Client: The target is a bacterial ATP synthase epsilon chain: MDKLQLEVLTPGRILLETEADHVVLPGSMGEMGILPQHIPVVTMLNGGVLSYFVGQKQSYLAVQGGYAQVDNNHVTVLVERAAFAEEIDVVVAEQDEKEAAEHLKQLLSKSSSRATEEEYEVERKRAAAYEAQLLWAIARQAASQHK
The starting antibody Fv, numbered sequentially along each chain, is: VH: QVQLQQSGPGLVKPSGTLSLTCAVSGALISYYADWSWVRQSPGRGLEWIGGINYFGNTYYSPSLKSRVTMSVDQPKNQFSLHLTSVTAADTAVYYCARLEDNTEYWGQGTLVTVSS VL: DIQLTQSPSSLSVSVGDRVTITCRASQARVIVLAWYQQKPGKAPKLLLYANDQLASGVPSRFSGSGSGTDFTLTISSLQPEDFATYYCQHELLNQFFGGGTKVEIK

A model of the two together, with the target as the first chain:
Amino acid sequence: MDKLQLEVLTPGRILLETEADHVVLPGSMGEMGILPQHIPVVTMLNGGVLSYFVGQKQSYLAVQGGYAQVDNNHVTVLVERAAFAEEIDVVVAEQDEKEAAEHLKQLLSKSSSRATEEEYEVERKRAAAYEAQLLWAIARQAASQHK
Amino acid sequence: QVQLQQSGPGLVKPSGTLSLTCAVSGALISYYADWSWVRQSPGRGLEWIGGINYFGNTYYSPSLKSRVTMSVDQPKNQFSLHLTSVTAADTAVYYCARLEDNTEYWGQGTLVTVSS
Amino acid sequence: DIQLTQSPSSLSVSVGDRVTITCRASQARVIVLAWYQQKPGKAPKLLLYANDQLASGVPSRFSGSGSGTDFTLTISSLQPEDFATYYCQHELLNQFFGGGTKVEIK
């Protein structure tokens, strides 16, 4: 097989289903280039830019919150959020970054001592939600640079 | 009162593996903020090595990423640093820490020397 | 990756002087900084977080300010216990430190 089968899935739908010559994943251990006949792998993905080639044309997506599985020339990307670079409004993404970072800054500005494990868990969940929003905004900005 | 107590050898041979452990009391690693390793070479500044965030995901400094791993032993409430293929440039005081919070806690520091 | 550049790398100052230390980020991304003080042979101590919030027990002579890529730590009237090295650190995502600023007598 000289081609990969690339699927990008978000909750409730298939965002992209295509053949590709080459896929570049924003892997947690570093950027990964996937070519046909790649060995089986599962990797967590950083928020960032996924790209793929069809012939000489490279196409770009922002992705956030998930992992990729490679097996038998199938590349399956399972993420909470994804968007095609062409559809990203960079001004909105920049504003979303500022908003998320401001919320994280506000959480850090509360200096009260921690009381219980339950209170810490609530605080951690709020910070995690804003961190995910921050990473998603950054991923969209990075992808939009390839328009 | 969160306390971080470091342990591990202070001398490592070149090309060997540096291994350090941080025992935490007064808080549970699995429920709280980033748990990190930081080092400082003699006469140099602080260098963040990596951290384990509140989802259990590990982030490493890009310059060390190929040689570093971190792990958590939840039953013992400990987290560990492993740095492979060490050279003299890795000689430093190593600290474990709880960072990314309006409070901070540091281990006592461990000088690790890479020498034959 | 965001890199933090501190300036100056060292200062020679007297007790009572106003001290200003700068930290510049390599990118115009939203920056959230902590500032640390470190004395020889000791672990760093948090002074400021979230750009301008004083950590518990830190004297009010310490203050932080800045926006965009340029941030400052100010010591309004230097005390003998303030001779130390100071570091900035980005608090979000990868937590890189600045290179440090050594504040020395004279």

Consultant: All the structures and binding outcomes here are computed rather than measured.

Client: What does VH Y54S do?

Consultant: VH Tyr54 rests against target Arg124. With serine, predicted affinity is far lower. No reliable pose emerges, but the small side chain probably cannot replace the ring's packing.

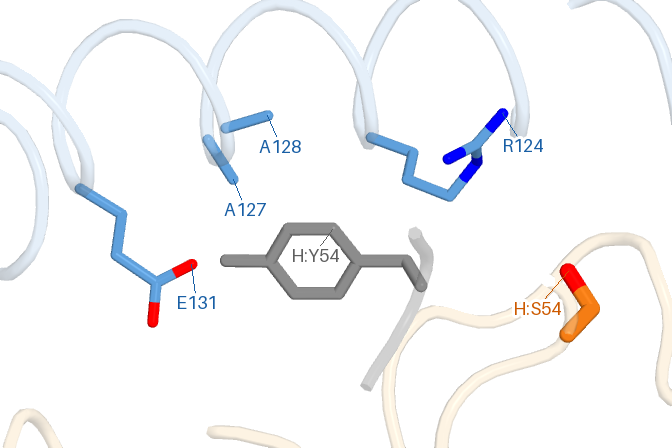
VH Y54S, overlaid on the earlier pose, with the old side chain gray, the new one orange, and target Arg124, Ala127, Ala128 and Glu131 blue. In every panel, a dashed line is a polar contact in that particular model; the discussion ignores those that don't recur across predictions.

Client: And VH N102I / VL A50V?

Consultant: VH Asn102 hydrogen-bonds to the backbone of target Ser111, while VL Ala50 grazes target Lys105, Leu108 and Ser109. The variant is a poorer predicted binder. Its pose is uncertain. Isoleucine's side chain cannot make that bond, and valine may crowd the helix, so either could be responsible.

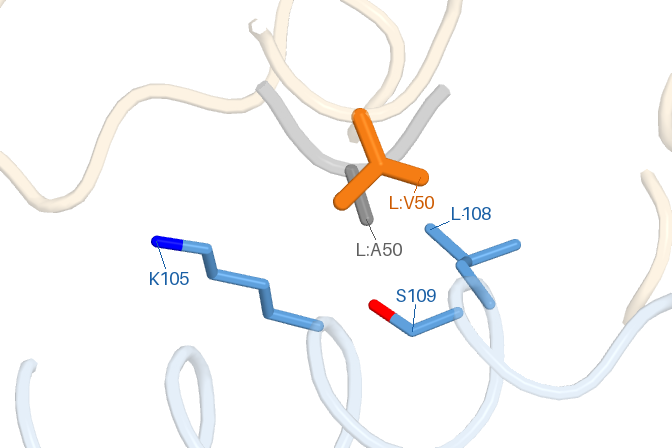
VL A50V near target Lys105, Leu108 and Ser109.

Client: What about VL V32G?

Consultant: VL Val32 lies against target Lys105. Computed binding is about the same, so the baseline stays. Glycine only brushes target Leu108, but VL Ile31 now meets target Leu104 and Lys105. Other neighbours gain and lose contacts, which may balance out.

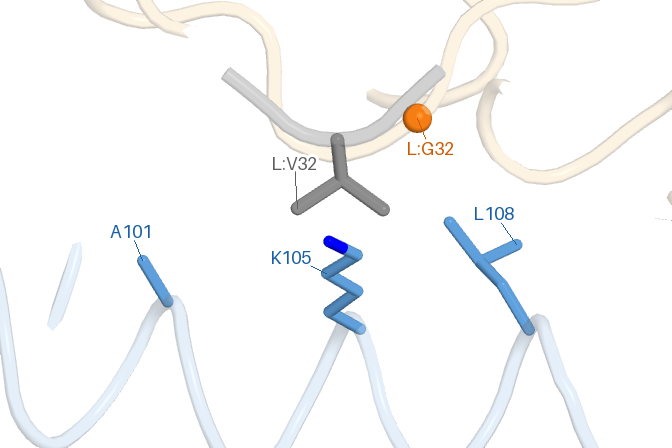
VL V32G with target Ala101, Lys105 and Leu108.

Client: How does VL Y49P fare?

Consultant: VL Tyr49, in the framework, touches target Leu108 and Ser111 and hydrogen-bonds to the serine. The modelled interaction gets much weaker. There is no dependable pose, but proline lacks both the aromatic ring and the hydroxyl, and may distort the backbone.

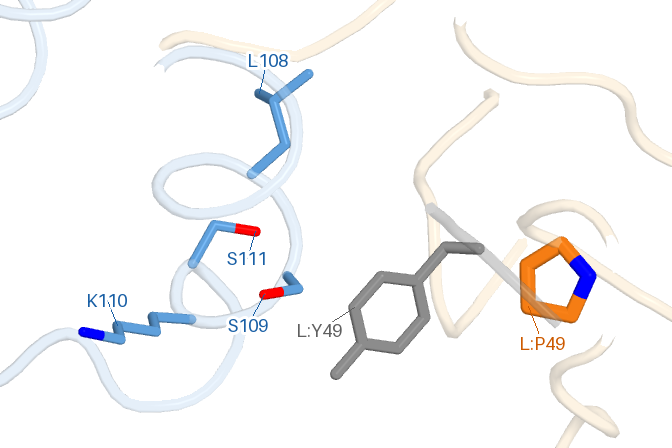
VL Y49P beside target Leu108 through Ser111.

Client: And VH D34S?

Consultant: VH Asp34, in CDR-H1, has no consistent contact with the target. The variant is a better predicted binder and becomes the baseline. Serine makes no lasting contact either, so direct contacts do not explain the gain. Removing the charge might affect how the loops settle.

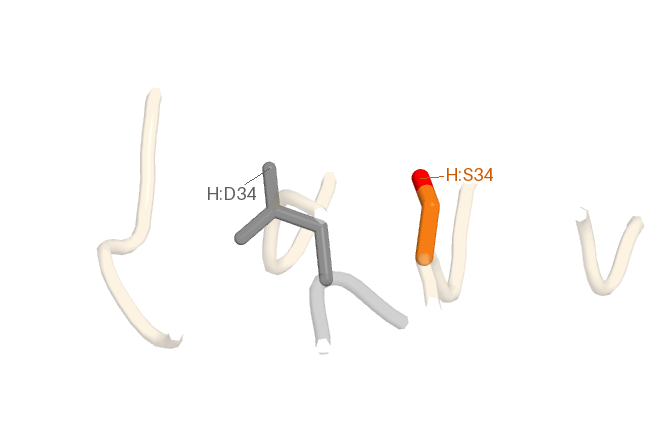
VH D34S, with no target residue close enough to show.

Client: What happens with VL L93G?

Consultant: VL Leu93, in CDR-L3, nestles against target Glu131, Leu134 and Leu135. Computed binding goes down sharply. The variant cannot be placed reliably, but glycine presumably leaves the two target leucines without a hydrophobic partner.

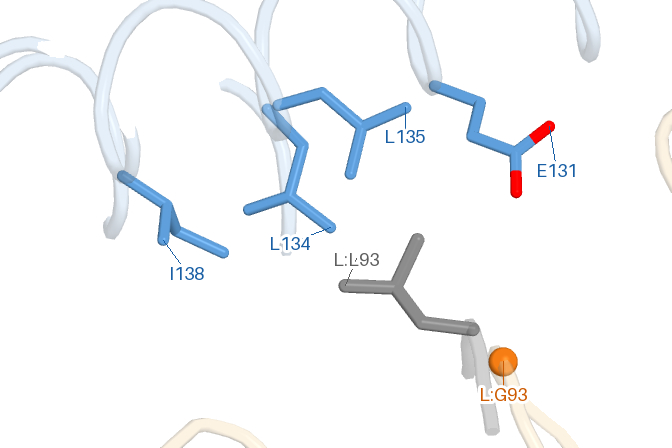
VL L93G with target Glu131, Leu134, Leu135 and Ile138.

Client: And VH Y32R?

Consultant: VH Tyr32 leans on target Tyr120. Predicted affinity is essentially unchanged, and the change is not kept. Arginine also lies against that ring and adds a backbone hydrogen bond, so its long side chain seems an adequate substitute.

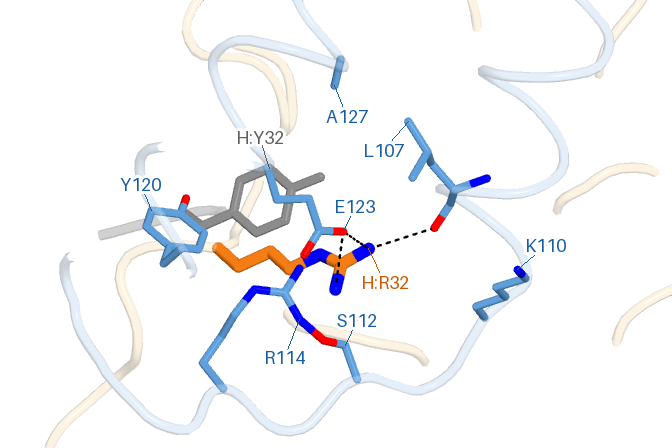
VH Y32R amid target residues including Ser112, Tyr120 and Glu123.

Client: What does VH F55W do?

Consultant: In the current baseline, VH Phe55 in CDR-H2 contacts target Leu104, Leu108, Ala127 and Glu131. The variant is expected to be a stronger binder and is carried forward. Tryptophan covers target Leu104, Arg124, Ala127, Ala128 and Glu131, and hydrogen-bonds to the glutamate. The small alanines probably leave room for the larger ring, whose NH offers a donor that phenylalanine lacks.

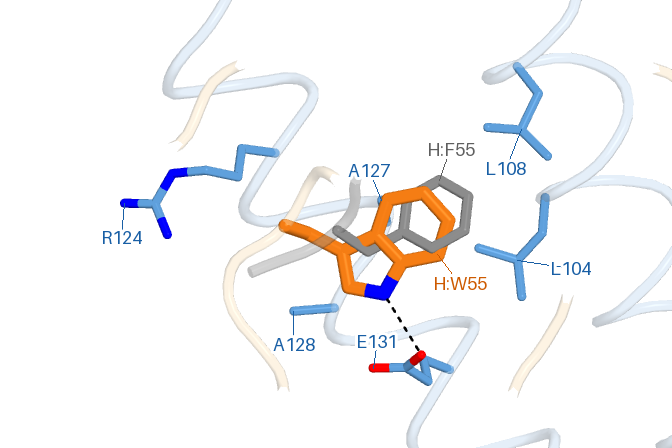
VH F55W with target Leu104, Leu108, Arg124, Ala127, Ala128 and Glu131.

Client: How about VL R29L/A50K?

Consultant: VL Arg29, in CDR-L1, forms a salt bridge with target Glu97 and touches target Ile138, while VL Ala50 meets target Ser109. This is a far poorer predicted binder, with no trustworthy pose. Leucine cannot keep the salt bridge, and lysine may be too bulky, but their effects cannot be separated.

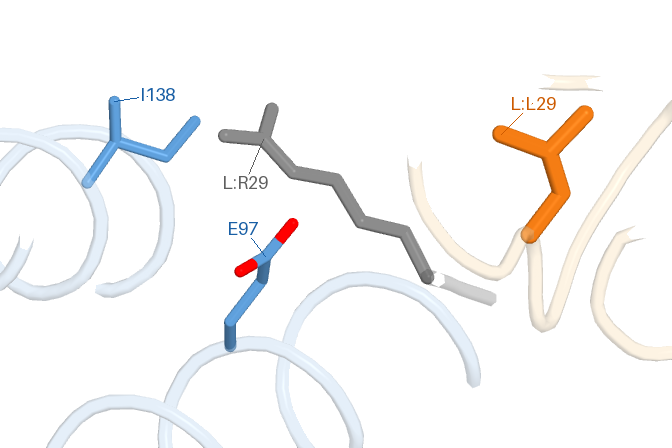
VL R29L, overlaid on the earlier pose, with target Glu97 and Ile138.

Client: And VL L93H?

Consultant: VL Leu93 still sits against target Glu131, Leu134 and Leu135. With histidine, predicted affinity is much lower, and the pose is unresolved. Together with the glycine result, this suggests that the patch needs a hydrophobic side chain of suitable shape, which a polar ring does not supply.

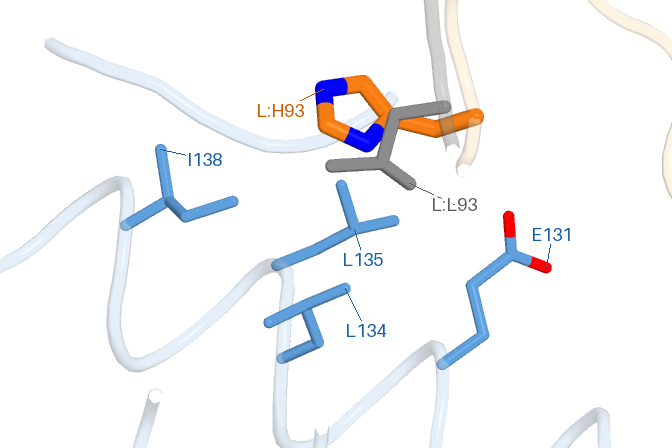
VL L93H with target Glu131, Leu134, Leu135 and Ile138.

Client: What about VH N53V?

Consultant: VH Asn53, in CDR-H2, hydrogen-bonds to target Glu131. The modelled interaction gets weaker. Valine hardly reaches the glutamate, and the lost bond probably outweighs new packing elsewhere against target Tyr120 and Lys105.

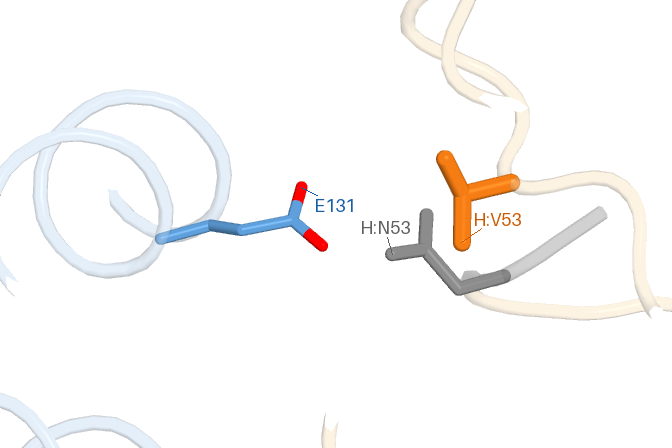
VH N53V beside target Glu131.

Client: How does VH Y32F / VL R29Y fare?

Consultant: VH Tyr32 now contacts target Glu117, Tyr120 and Glu121, with a backbone hydrogen bond to Tyr120 and another hydrogen bond to Glu121. VL Arg29 pairs with target Glu97 and touches Ile138. Computed binding goes down steeply. Phenylalanine meets target Tyr120 and Arg124 without those bonds, and the new tyrosine touches Glu97 without a salt bridge. VH Trp55 also loses its hold on target Glu131. These polar losses may add up, though neither change is tested alone.

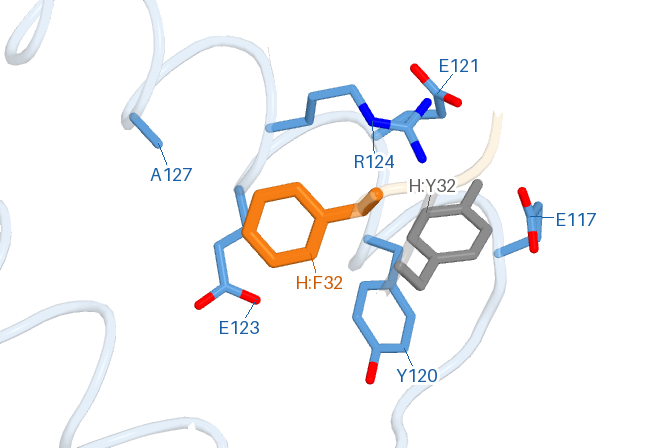
VH Y32F with target residues including Glu117, Tyr120, Glu121 and Arg124.

Client: And VH Y54A / VL V32I?

Consultant: In this baseline, VH Tyr54 touches target Leu108, and VL Val32 touches target Lys105. The variant is expected to be a weaker binder. Isoleucine keeps the lysine contact, but alanine only skims target Arg124, and VL Leu92 loses target Leu134. Removing the ring is a plausible cause, given VH Y54S, although isoleucine may contribute.

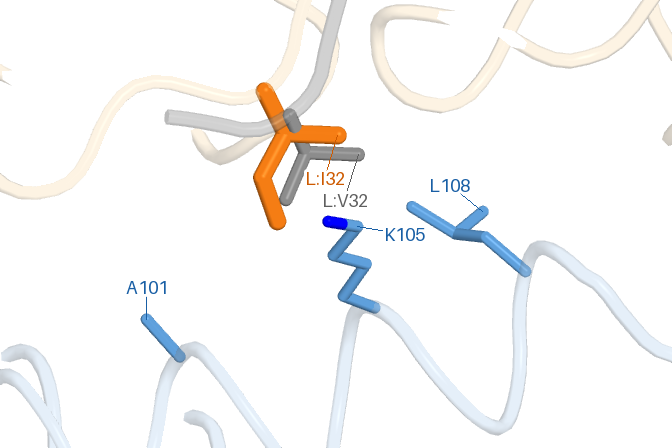
VL V32I near target Ala101, Lys105 and Leu108.

Client: What happens with VH N53R / VL R29N?

Consultant: VH Asn53 hydrogen-bonds to target Glu131, and VL Arg29 has its salt bridge to target Glu97 and contact with Ile138. Predicted affinity is lower. The new arginine scarcely meets Glu131, while the new asparagine makes a neutral hydrogen bond to Glu97. VH Asp101 gains contacts with target Leu108 and Ser109, and VL Leu92 loses target Leu104. Poorer pairing with either glutamate could explain the result, since a positive charge nearby does not guarantee a salt bridge.

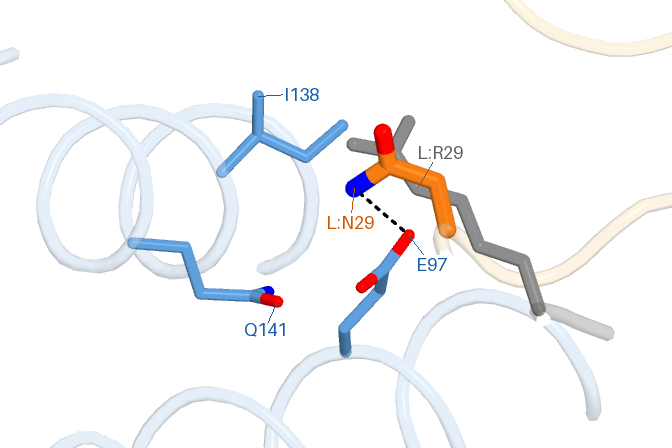
VL R29N with target Glu97, Ile138 and Gln141.

Client: And VH Y31R/N57S?

Consultant: VH Tyr31 only brushes target Arg124, while VH Asn57 touches and hydrogen-bonds to target Glu131. Computed binding goes up, and both changes join the baseline. Arginine forms a salt bridge with target Glu117. Serine keeps the bond to Glu131, although VL Leu93 loses contact with that residue. The new charge pair is a plausible reason, but neither change can take sole credit.

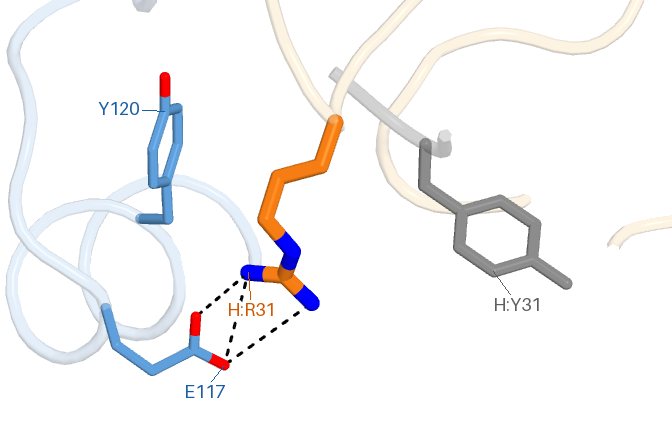
VH Y31R with target Glu117 and Tyr120, the earlier binder overlaid on the new pose.

Client: What does VH Y32R do on this baseline?

Consultant: Here VH Tyr32 rests on target Tyr120 and Arg124. The modelled interaction is about as strong as before, so tyrosine stays. Arginine retains the Tyr120 contact and hydrogen-bonds to the backbone of target Ser112, but gives up Arg124, apparently an even trade.

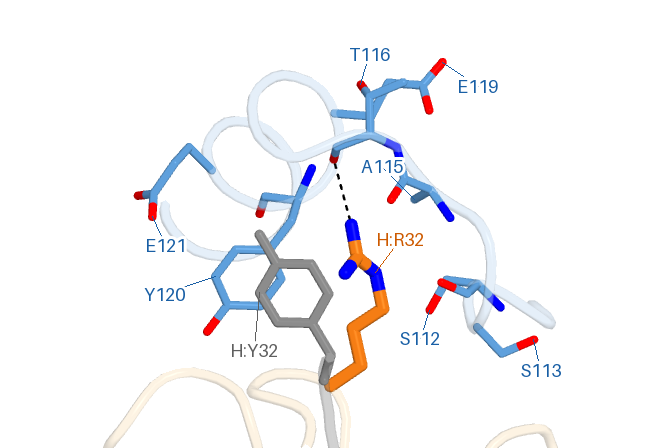
VH Y32R with target residues including Ser112, Ser113 and Tyr120.

Client: Which design comes out best overall?

Consultant: The one carrying VH Y31R/D34S/F55W/N57S, with VL unchanged. It is a far better predicted binder than the start, though confidence in its modelled interface is only moderate.
Its sequence is: VH: QVQLQQSGPGLVKPSGTLSLTCAVSGALISRYASWSWVRQSPGRGLEWIGGINYWGSTYYSPSLKSRVTMSVDQPKNQFSLHLTSVTAADTAVYYCARLEDNTEYWGQGTLVTVSS VL: DIQLTQSPSSLSVSVGDRVTITCRASQARVIVLAWYQQKPGKAPKLLLYANDQLASGVPSRFSGSGSGTDFTLTISSLQPEDFATYYCQHELLNQFFGGGTKVEIK

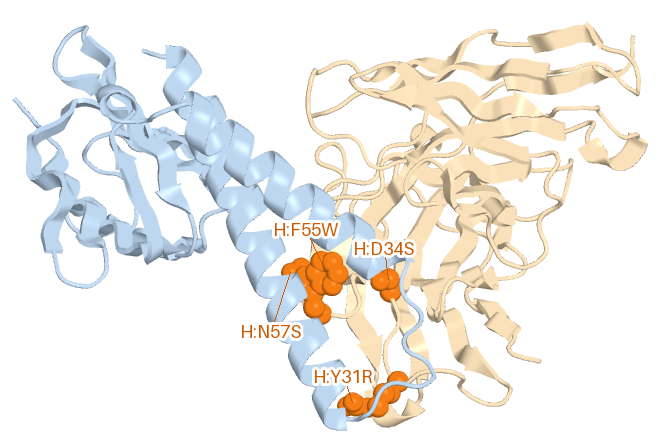
The whole final complex, with the target pale blue, the binder pale orange and the changed side chains as orange spheres.

Client: So what does this target want from a binder?

Consultant: The predictions favor polar partners for its helical glutamates, alongside hydrophobic packing. Target Glu131 takes hydrogen bonds from VH Asn53, Trp55, Ser57 and Tyr59, with the tryptophan also covering target Leu104, Ala127 and Ala128. Arginines at VL 29 and VH 31 pair with target Glu97 and Glu117, respectively. Leucine suits VL 93, against target Leu134 and Leu135, and tyrosine suits VH 54, against target Glu123 and Arg124. Serine is preferred to aspartate at VH 34, while VH 32 tolerates arginine and VL 32 tolerates glycine.

They argue against shrinking VH Tyr54, putting glycine or histidine at VL 93, placing proline at VL 49, or removing the hydrogen bond from VH Asn53. Replacing VL Arg29 also looks unfavorable, although that evidence comes entirely from paired changes.